The target is the COX assembly mitochondrial protein from Malassezia, possibly a single domain of it.

Target sequence: MSSENKSRVMSNREYDRFLKDKKLEAFKRCDPLVQEFVHCSQNRLLSVAWACRQQNRNMFNCLREYMSDEAMAKAEKEYLDKNRPSS

Starting nanobody, numbered sequentially along the chain: QVQLQESGGGLVQAGGSLRLSCAASGRPDVIPLSGWYRQAPGKERELVATIMPLDATEYADSVRGRFTIARDNAKNTVYLQMNSLNPEDTAVYYCNAFEVDIGKKRVYIYWGQGTQVTVSS

Modelled complex:
């Protein structure tokens, strides 16, 4: 019976909260580009992704830097190390 | 898929107040980047207020100082507090929400069905 190994795994609810927090952190770091995208999108009803594709690309290039598979794996490990340290 | 449901519209006398709600369901990862728009009969839809992921807000000049947008992330709900209403505020009010899927590099935009606000003098 190894309940400590299970404690090193986030529940679905915990992971959802962790993911939302990391997405908001990425938006914080990329705020100027997010605002440019938002301002481009405000008067458009159709195909915002097409009509604002440069602003969209700029925003995603920034967001991806903070939320790549590698960055997320590192952040998850750091979260577990801080909140569920193993002995 | 995200579904948005507006509520809180109705008939109110000039000078009165209403609070609109926009509740999101279906996806817990919807980005809290959303806005309120309105469309009066015979007019184009216009932006009323926007709230960004970091709670920065922007308002149309016609509502600045009278309307306040706010978000409750625990309830996945965005509110529009409308004070000092006048007949020119009569419109169908729509909320939207953006879902930013970083993995798929896509933005999805969802709209509610709208809620009628009627301000009588």
């Amino acid at each position: 019976m190894s309940s400590e190994n299970k404690s090193r795994v986030m529940s679905n609810r915990e992971y959802d909260r962790f993911l939302k927090d990391k997405k908001l952190e990425a938006f914080k770091r990329c705020d100027p580009l997010v605002q440019e995208f938002v301002h481009c999108s405000q008067n458009r009803l159709l195909s915002v992704a097409w009509a604002c594709r440069q602003q969209n690309r700029n925003m995603f290039n920034c967001l991806r830097e903070y939320m790549s598979d590698e960055a997320m794996a590192k952040a998850e490990k750091e979260y577990l190390d801080k909140n569920r340290p193993s002995s | 898929q995200v579904q948005l449901q507006e509520s809180g519209g109705g008939l109110v006398q000039a000078g009165g107040s209403l609070r609109l709600s926009c509740a999101a369901s279906g996806r817990p990862d919807v980005i809290p980047l959303s806005g309120w728009y309105r469309q009066a009969p015979g007019k184009e839809r216009e932006l009323v207020a926007t709230i960004m992921p970091l709670d920065a807000t922007e308002y149309a000049d016609s509502v600045r100082g009278r309307f306040t947008i706010a978000r409750d992330n625990a309830k996945n709900t965005v509110y529009l507090q409308m004070n000092s209403l006048n007949p020119e505020d009569t419109a169908v009010y729509y909320c939207n929400a953006f879902e930013v899927d970083i993995g798929k590099k896509r933005v999805y935009i969802y709209w509610g069905q709208g809620t009628q606000v009627t301000v009588s003098s």

All structures and binding outcomes here are computed predictions, not laboratory measurements.

If V100T and R106P are made in the binder, would you call the result stronger or weaker?

Prediction: Neither; comparable to before. In the CDR3 loop, Thr100 keeps valine's backbone hydrogen bond to target Lys23 but gives up its packing against target Phe27 and Phe60. Binder position 106 only grazes the target as either arginine or proline. The starting design remains the current lead.

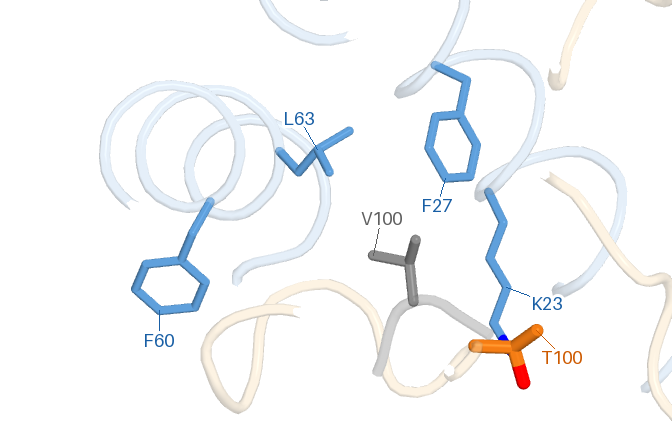
V100T, with the old side chain in gray, the new one in orange and target Lys23, Phe27, Phe60 and Leu63 in blue. Only one of the repeated predictions is pictured each time, with dashes for its possible hydrogen bonds; the text counts only contacts that most of the models share.

Do M52R and F98L bring about stronger binding than that of the current lead?

Prediction: Yes, stronger binding results. In CDR2, Met52 rests against target Gln35 and Val38. Arg52 keeps the Gln35 contact and adds a salt bridge to target Asp31, while binder Glu58 gains a hydrogen bond to Gln35. In CDR3, the smaller Leu98 holds on to target Phe37 but lets go of Ser41. The new charge pair plausibly helps, though neither substitution is tested alone. Both are carried forward.

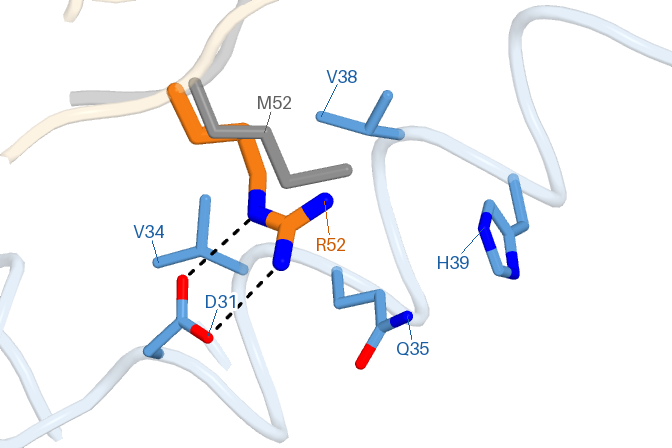
M52R beside target Asp31, Gln35 and Val38.

Which verdict describes the binding consequence of R52Y with I102V?

Prediction: Decline, and a large one. The variant cannot be placed reliably on the target, so its contacts are unknown. Tyrosine lacks the charge that pairs binder Arg52 with target Asp31, and valine is shorter than CDR3's Ile102, which lies against target Leu63, Arg64 and Met67. Either change could be costly.

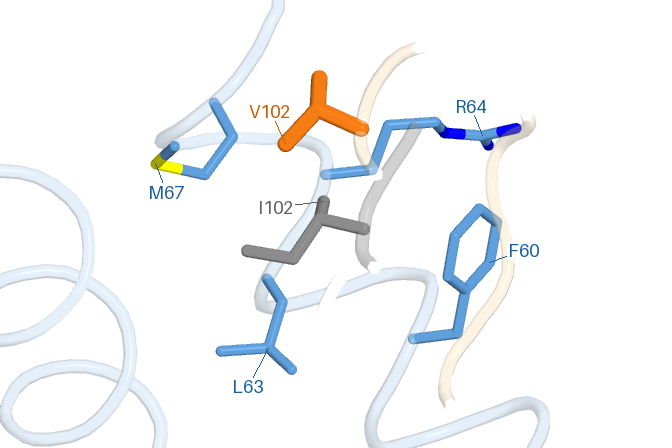
I102V with target Phe60, Leu63, Arg64 and Met67.

Does combining R52K, L54Y and I102A help or hurt?

Prediction: It hurts. In CDR2, Lys52 preserves the salt bridge to target Asp31 but loses the packing on Gln35. Binder Tyr54 keeps leucine's contact with target Lys28 and adds a hydrogen bond to Asp31. Binder Ala102, however, leaves target Leu63, Arg64 and Met67, and the nanobody shifts position. Lost hydrophobic packing may outweigh the polar gain.

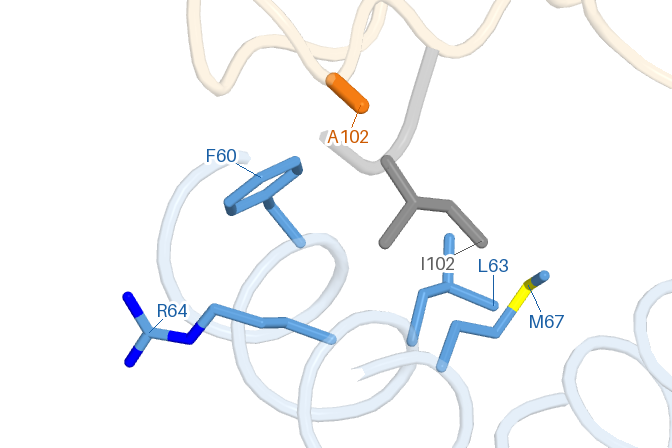
I102A with target Phe60, Leu63, Arg64 and Met67.

Could R52I and E58W boost the binder's affinity for the target?

Prediction: No, they likely reduce it. No dependable binding arrangement emerges. Isoleucine cannot reproduce the salt bridge from binder Arg52 to target Asp31, and bulky tryptophan replaces a CDR2 glutamate that hydrogen-bonds to target Gln35 and His39. This polar stretch of the target may be a poor match for such a hydrophobic pair.

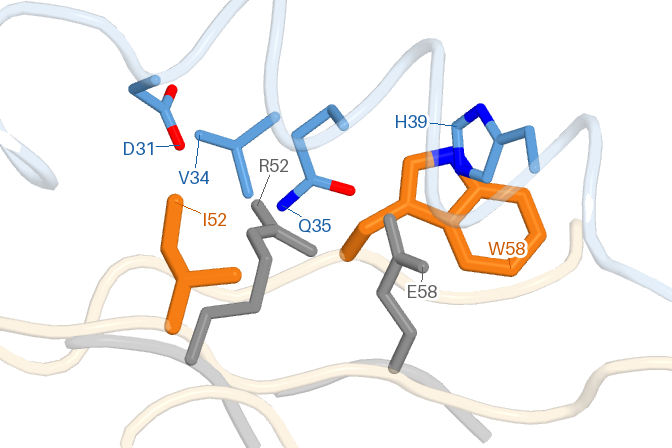
R52I and E58W with target Asp31, Gln35 and His39.

With P32N and R106N, would you expect a stronger or weaker binder?

Prediction: Neither; much as before. In CDR1, Pro32 has no persistent contact, and Asn32 only brushes target Leu24. Binder Asn106 skims target Phe60, as arginine does. Both side chains seem peripheral enough to be exchanged at little cost, and the current lead stays.

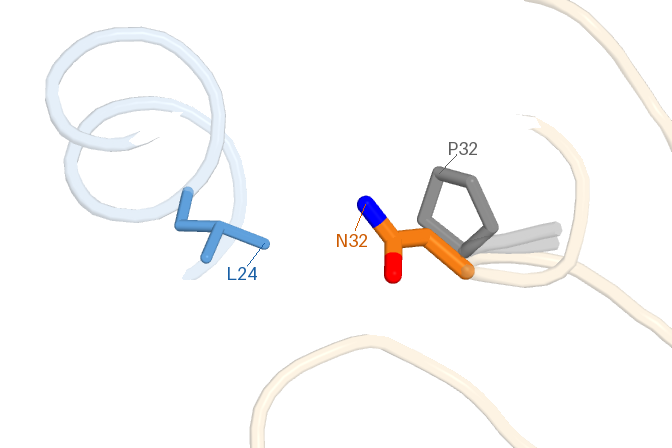
P32N near target Leu24.

Do L33Y and R52D give stronger binding than the current lead?

Prediction: No, binding weakens greatly, and the modelled complex is too uncertain to show contacts. Binder Asp52 puts a negative charge where arginine pairs with target Asp31, so repulsion is a reasonable suspicion. Tyrosine may also fit poorly where CDR1's Leu33 meets target Val34.

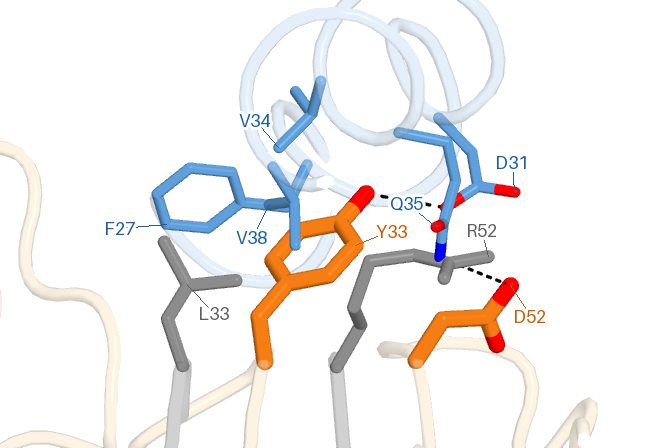
L33Y and R52D with target Asp31, Val34 and Gln35.

What do P32A and V100L mean for binding?

Prediction: Improvement. Binder Leu100 keeps valine's contacts with target Phe27 and Phe60 and also reaches Met59. Nearby, binder Ile102 and Gly103 gain backbone hydrogen bonds to target Arg64. Binder Ala32, like proline, makes no lasting contact, so better filling of this hydrophobic patch is the likelier explanation, though it is not isolated. Both substitutions join the current lead.

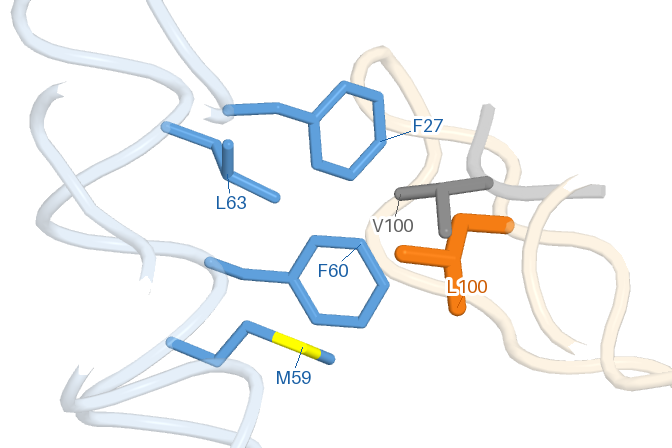
V100L among target Phe27, Met59, Phe60 and Leu63.

Do L100M and V107F help or hurt?

Prediction: They hurt. Binder Met100 adds target Phe37 to leucine's contacts. In CDR3, Phe107 keeps valine's partners, target Phe37 and Phe60, and extends to Val48, Ala49 and Asn56. Binder Asp29 even gains a salt bridge to target Lys20. These added contacts do not explain the decline.

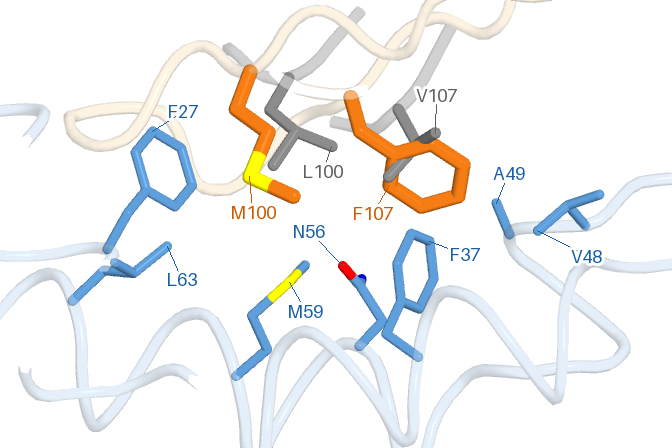
L100M and V107F with target Phe27, Phe37, Val48, Asn56 and Met59.

Could R106Y and V107L tighten the binder's hold on the target?

Prediction: No, they likely loosen it a great deal. Binder Tyr106 stays at the fringe of target Phe60. Binder Val107 touches both target Phe37 and Phe60, whereas Leu107 retains only Phe37. Despite new CDR1 contacts, packing on target Val34, Gln42 and Arg64 also slips. Leucine's shape may seat the loop less well.

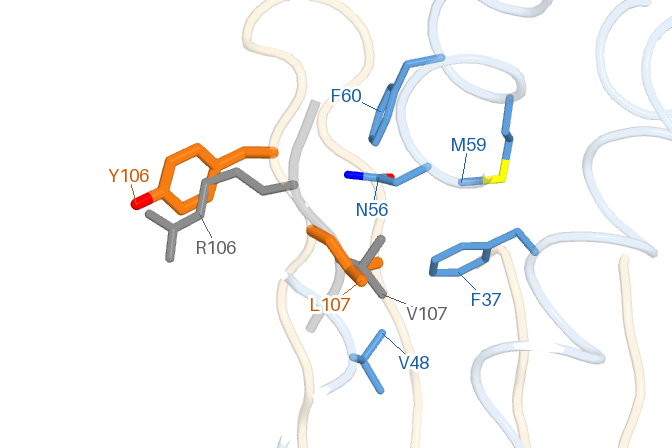
V107L and R106Y with target Phe37, Asn56 and Phe60.

Would L98I with R106Y make the binder stronger or weaker?

Prediction: Neither; it is comparable, and the current lead is unchanged. Binder Ile98 meets target Phe37 just as leucine does, and binder Tyr106 again only grazes target Phe60. Since R106Y is tolerated here, V107L is the probable cause of the previous variant's large drop.

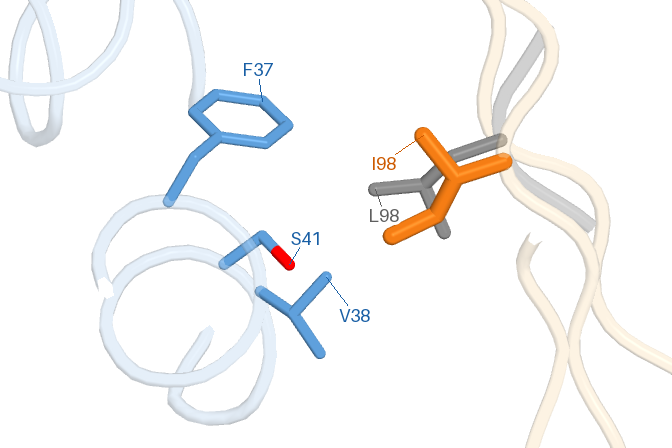
L98I beside target Phe37, Val38 and Ser41.

Do D101K, I102Y and V107N produce stronger binding than the current lead?

Prediction: No, binding weakens sharply. Binder Tyr102 keeps target Met67 but loses isoleucine's packing on Leu63 and Arg64, along with the backbone hydrogen bond. The binder's polar Asn107 loses target Phe37, and its Lys101 lacks even aspartate's faint contact with target Phe60. The nanobody shifts, perhaps because CDR3 no longer matches this largely hydrophobic surface.

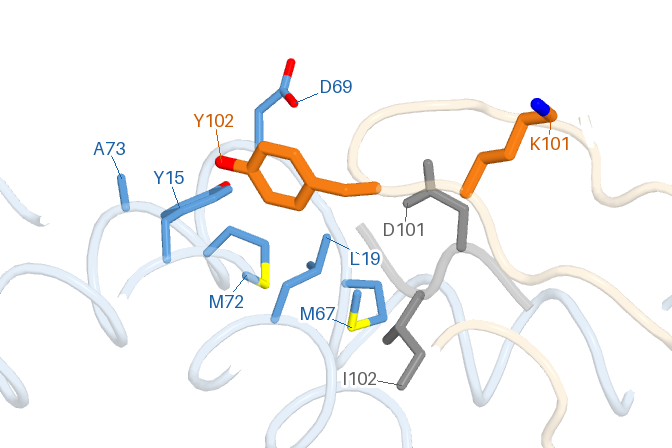
I102Y and D101K, with the old binder laid onto the new pose, shown with target Tyr15, Leu19, Met67 and Met72.

What verdict sums up the effect of P53S, L54F and V107A on binding?

Prediction: Improvement. In CDR2, Leu54 touches target Leu24 and Lys28, while Phe54 spreads across Phe27, Lys28 and Asp31. Binder Ser53 mostly gives up proline's contact with target Phe27, but binder Val30 and Ala32 now meet that ring, and binder Asp29 forms a salt bridge to target Lys23. Binder Ala107, though small, still reaches target Phe37 and Phe60. Better coverage of Phe27 may contribute, but the credit cannot be divided. All three substitutions are carried forward.

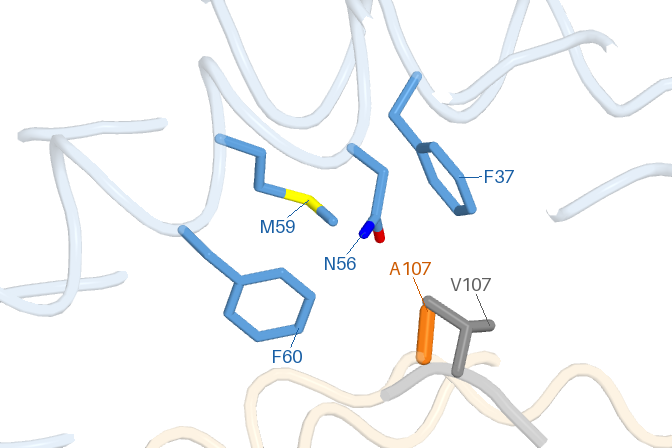
V107A with target Phe37, Asn56, Met59 and Phe60.

Does the combination of A32L, L33I and E58D help or hurt?

Prediction: It hurts badly. Binder Leu32 keeps target Phe27 and adds Val34, while binder Ile33 remains marginal and the shorter Asp58 loses a faint contact with target Gln35. Elsewhere, binder Arg52, Leu100 and Ile102 lose packing on target Gln35, Phe27 and Leu63, respectively. Extra hydrophobic bulk at position 32 may disturb those contacts.

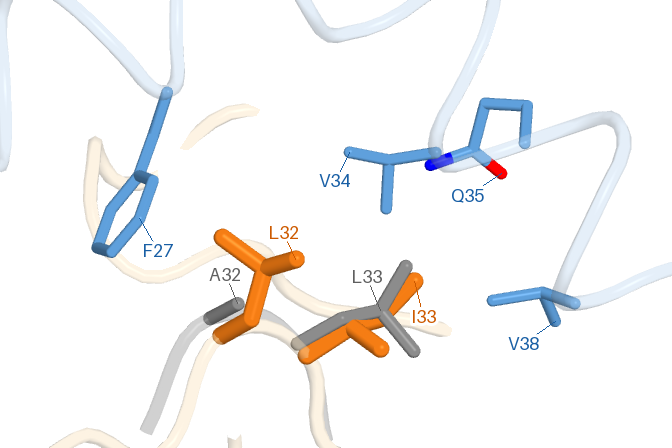
A32L and L33I with target Phe27, Val34, Gln35 and Val38.

Could P28T and I109F raise affinity for the target?

Prediction: No, binding likely stays level. CDR1 position 28 makes no stable contact either way. In CDR3, Phe109 settles against target Phe37 and Ser41, which isoleucine only brushes, but binder Leu98 loses Phe37. The gain and loss may cancel, and neither substitution is kept.

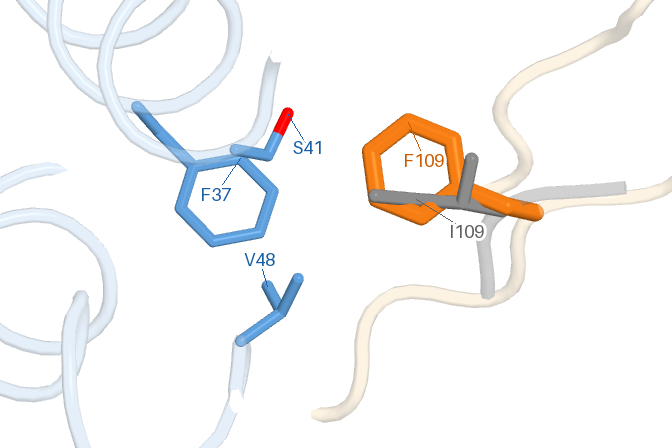
I109F beside target Phe37, Ser41 and Val48.

If D29S, A32V and L100F are made, is the binder stronger or weaker?

Prediction: Far weaker. Binder Ser29 forfeits the salt bridge to target Lys23. Binder Phe100 keeps target Phe60 but trades Phe27 and Met59 for Leu63, while binder Ile102 loses its packing on target Leu63 and Arg64. Binder Val32 adds target Val34, as leucine does there. The missing charge pair and crowding by larger side chains could both contribute.

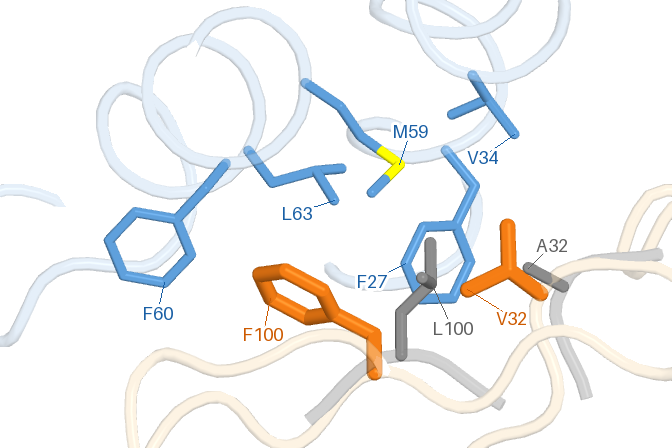
L100F and A32V with target Phe27, Val34, Met59, Phe60 and Leu63.

Which design comes out best overall?

The design carrying P32A, M52R, P53S, L54F, F98L, V100L and V107A is predicted to bind far better than the starting nanobody, with a confidently modelled interface.

Final sequence: QVQLQESGGGLVQAGGSLRLSCAASGRPDVIALSGWYRQAPGKERELVATIRSFDATEYADSVRGRFTIARDNAKNTVYLQMNSLNPEDTAVYYCNALELDIGKKRAYIYWGQGTQVTVSS

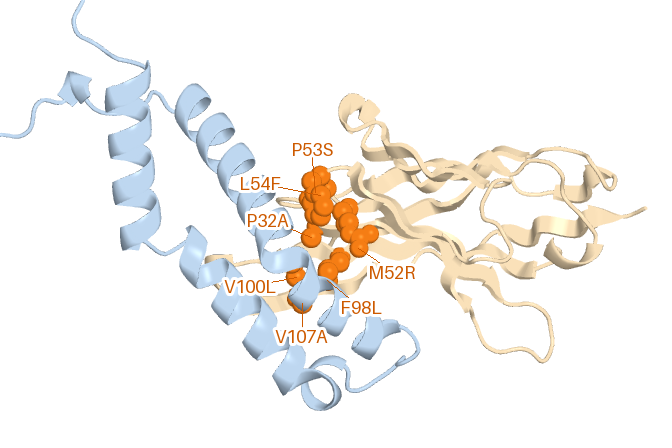
The whole final complex, with the target in pale blue, the binder in pale orange and side chains that differ from the start as orange spheres.

What does this target want from a binder?

The predictions favor aliphatic CDR3 side chains fitted to the hydrophobic faces of the target's helices. Binder Leu100 spans target Phe27, Met59 and Phe60, and binder Ile102 covers target Leu63, Arg64 and Met67. A small alanine at binder position 107 suffices for target Phe37 and Phe60, and either leucine or isoleucine at 98 suits Phe37.

In the other loops, they favor nonpolar packing flanked by complementary charges. Binder Val30, Ala32 and Phe54 gather around target Phe27, binder Arg52 pairs with target Asp31, and binder Asp29 pairs with target Lys23. Binder position 106 appears tolerant of varied chemistry.

Because the substitutions come in groups, each preference is an inference. On the binder, the predictions argue against removing the charges at 52 and 29, shrinking Ile102 or making it aromatic, and replacing Leu100 with methionine or phenylalanine. They also disfavor large or polar residues at 107 and branched hydrophobic ones at 32, even where a bigger side chain touches more of the target.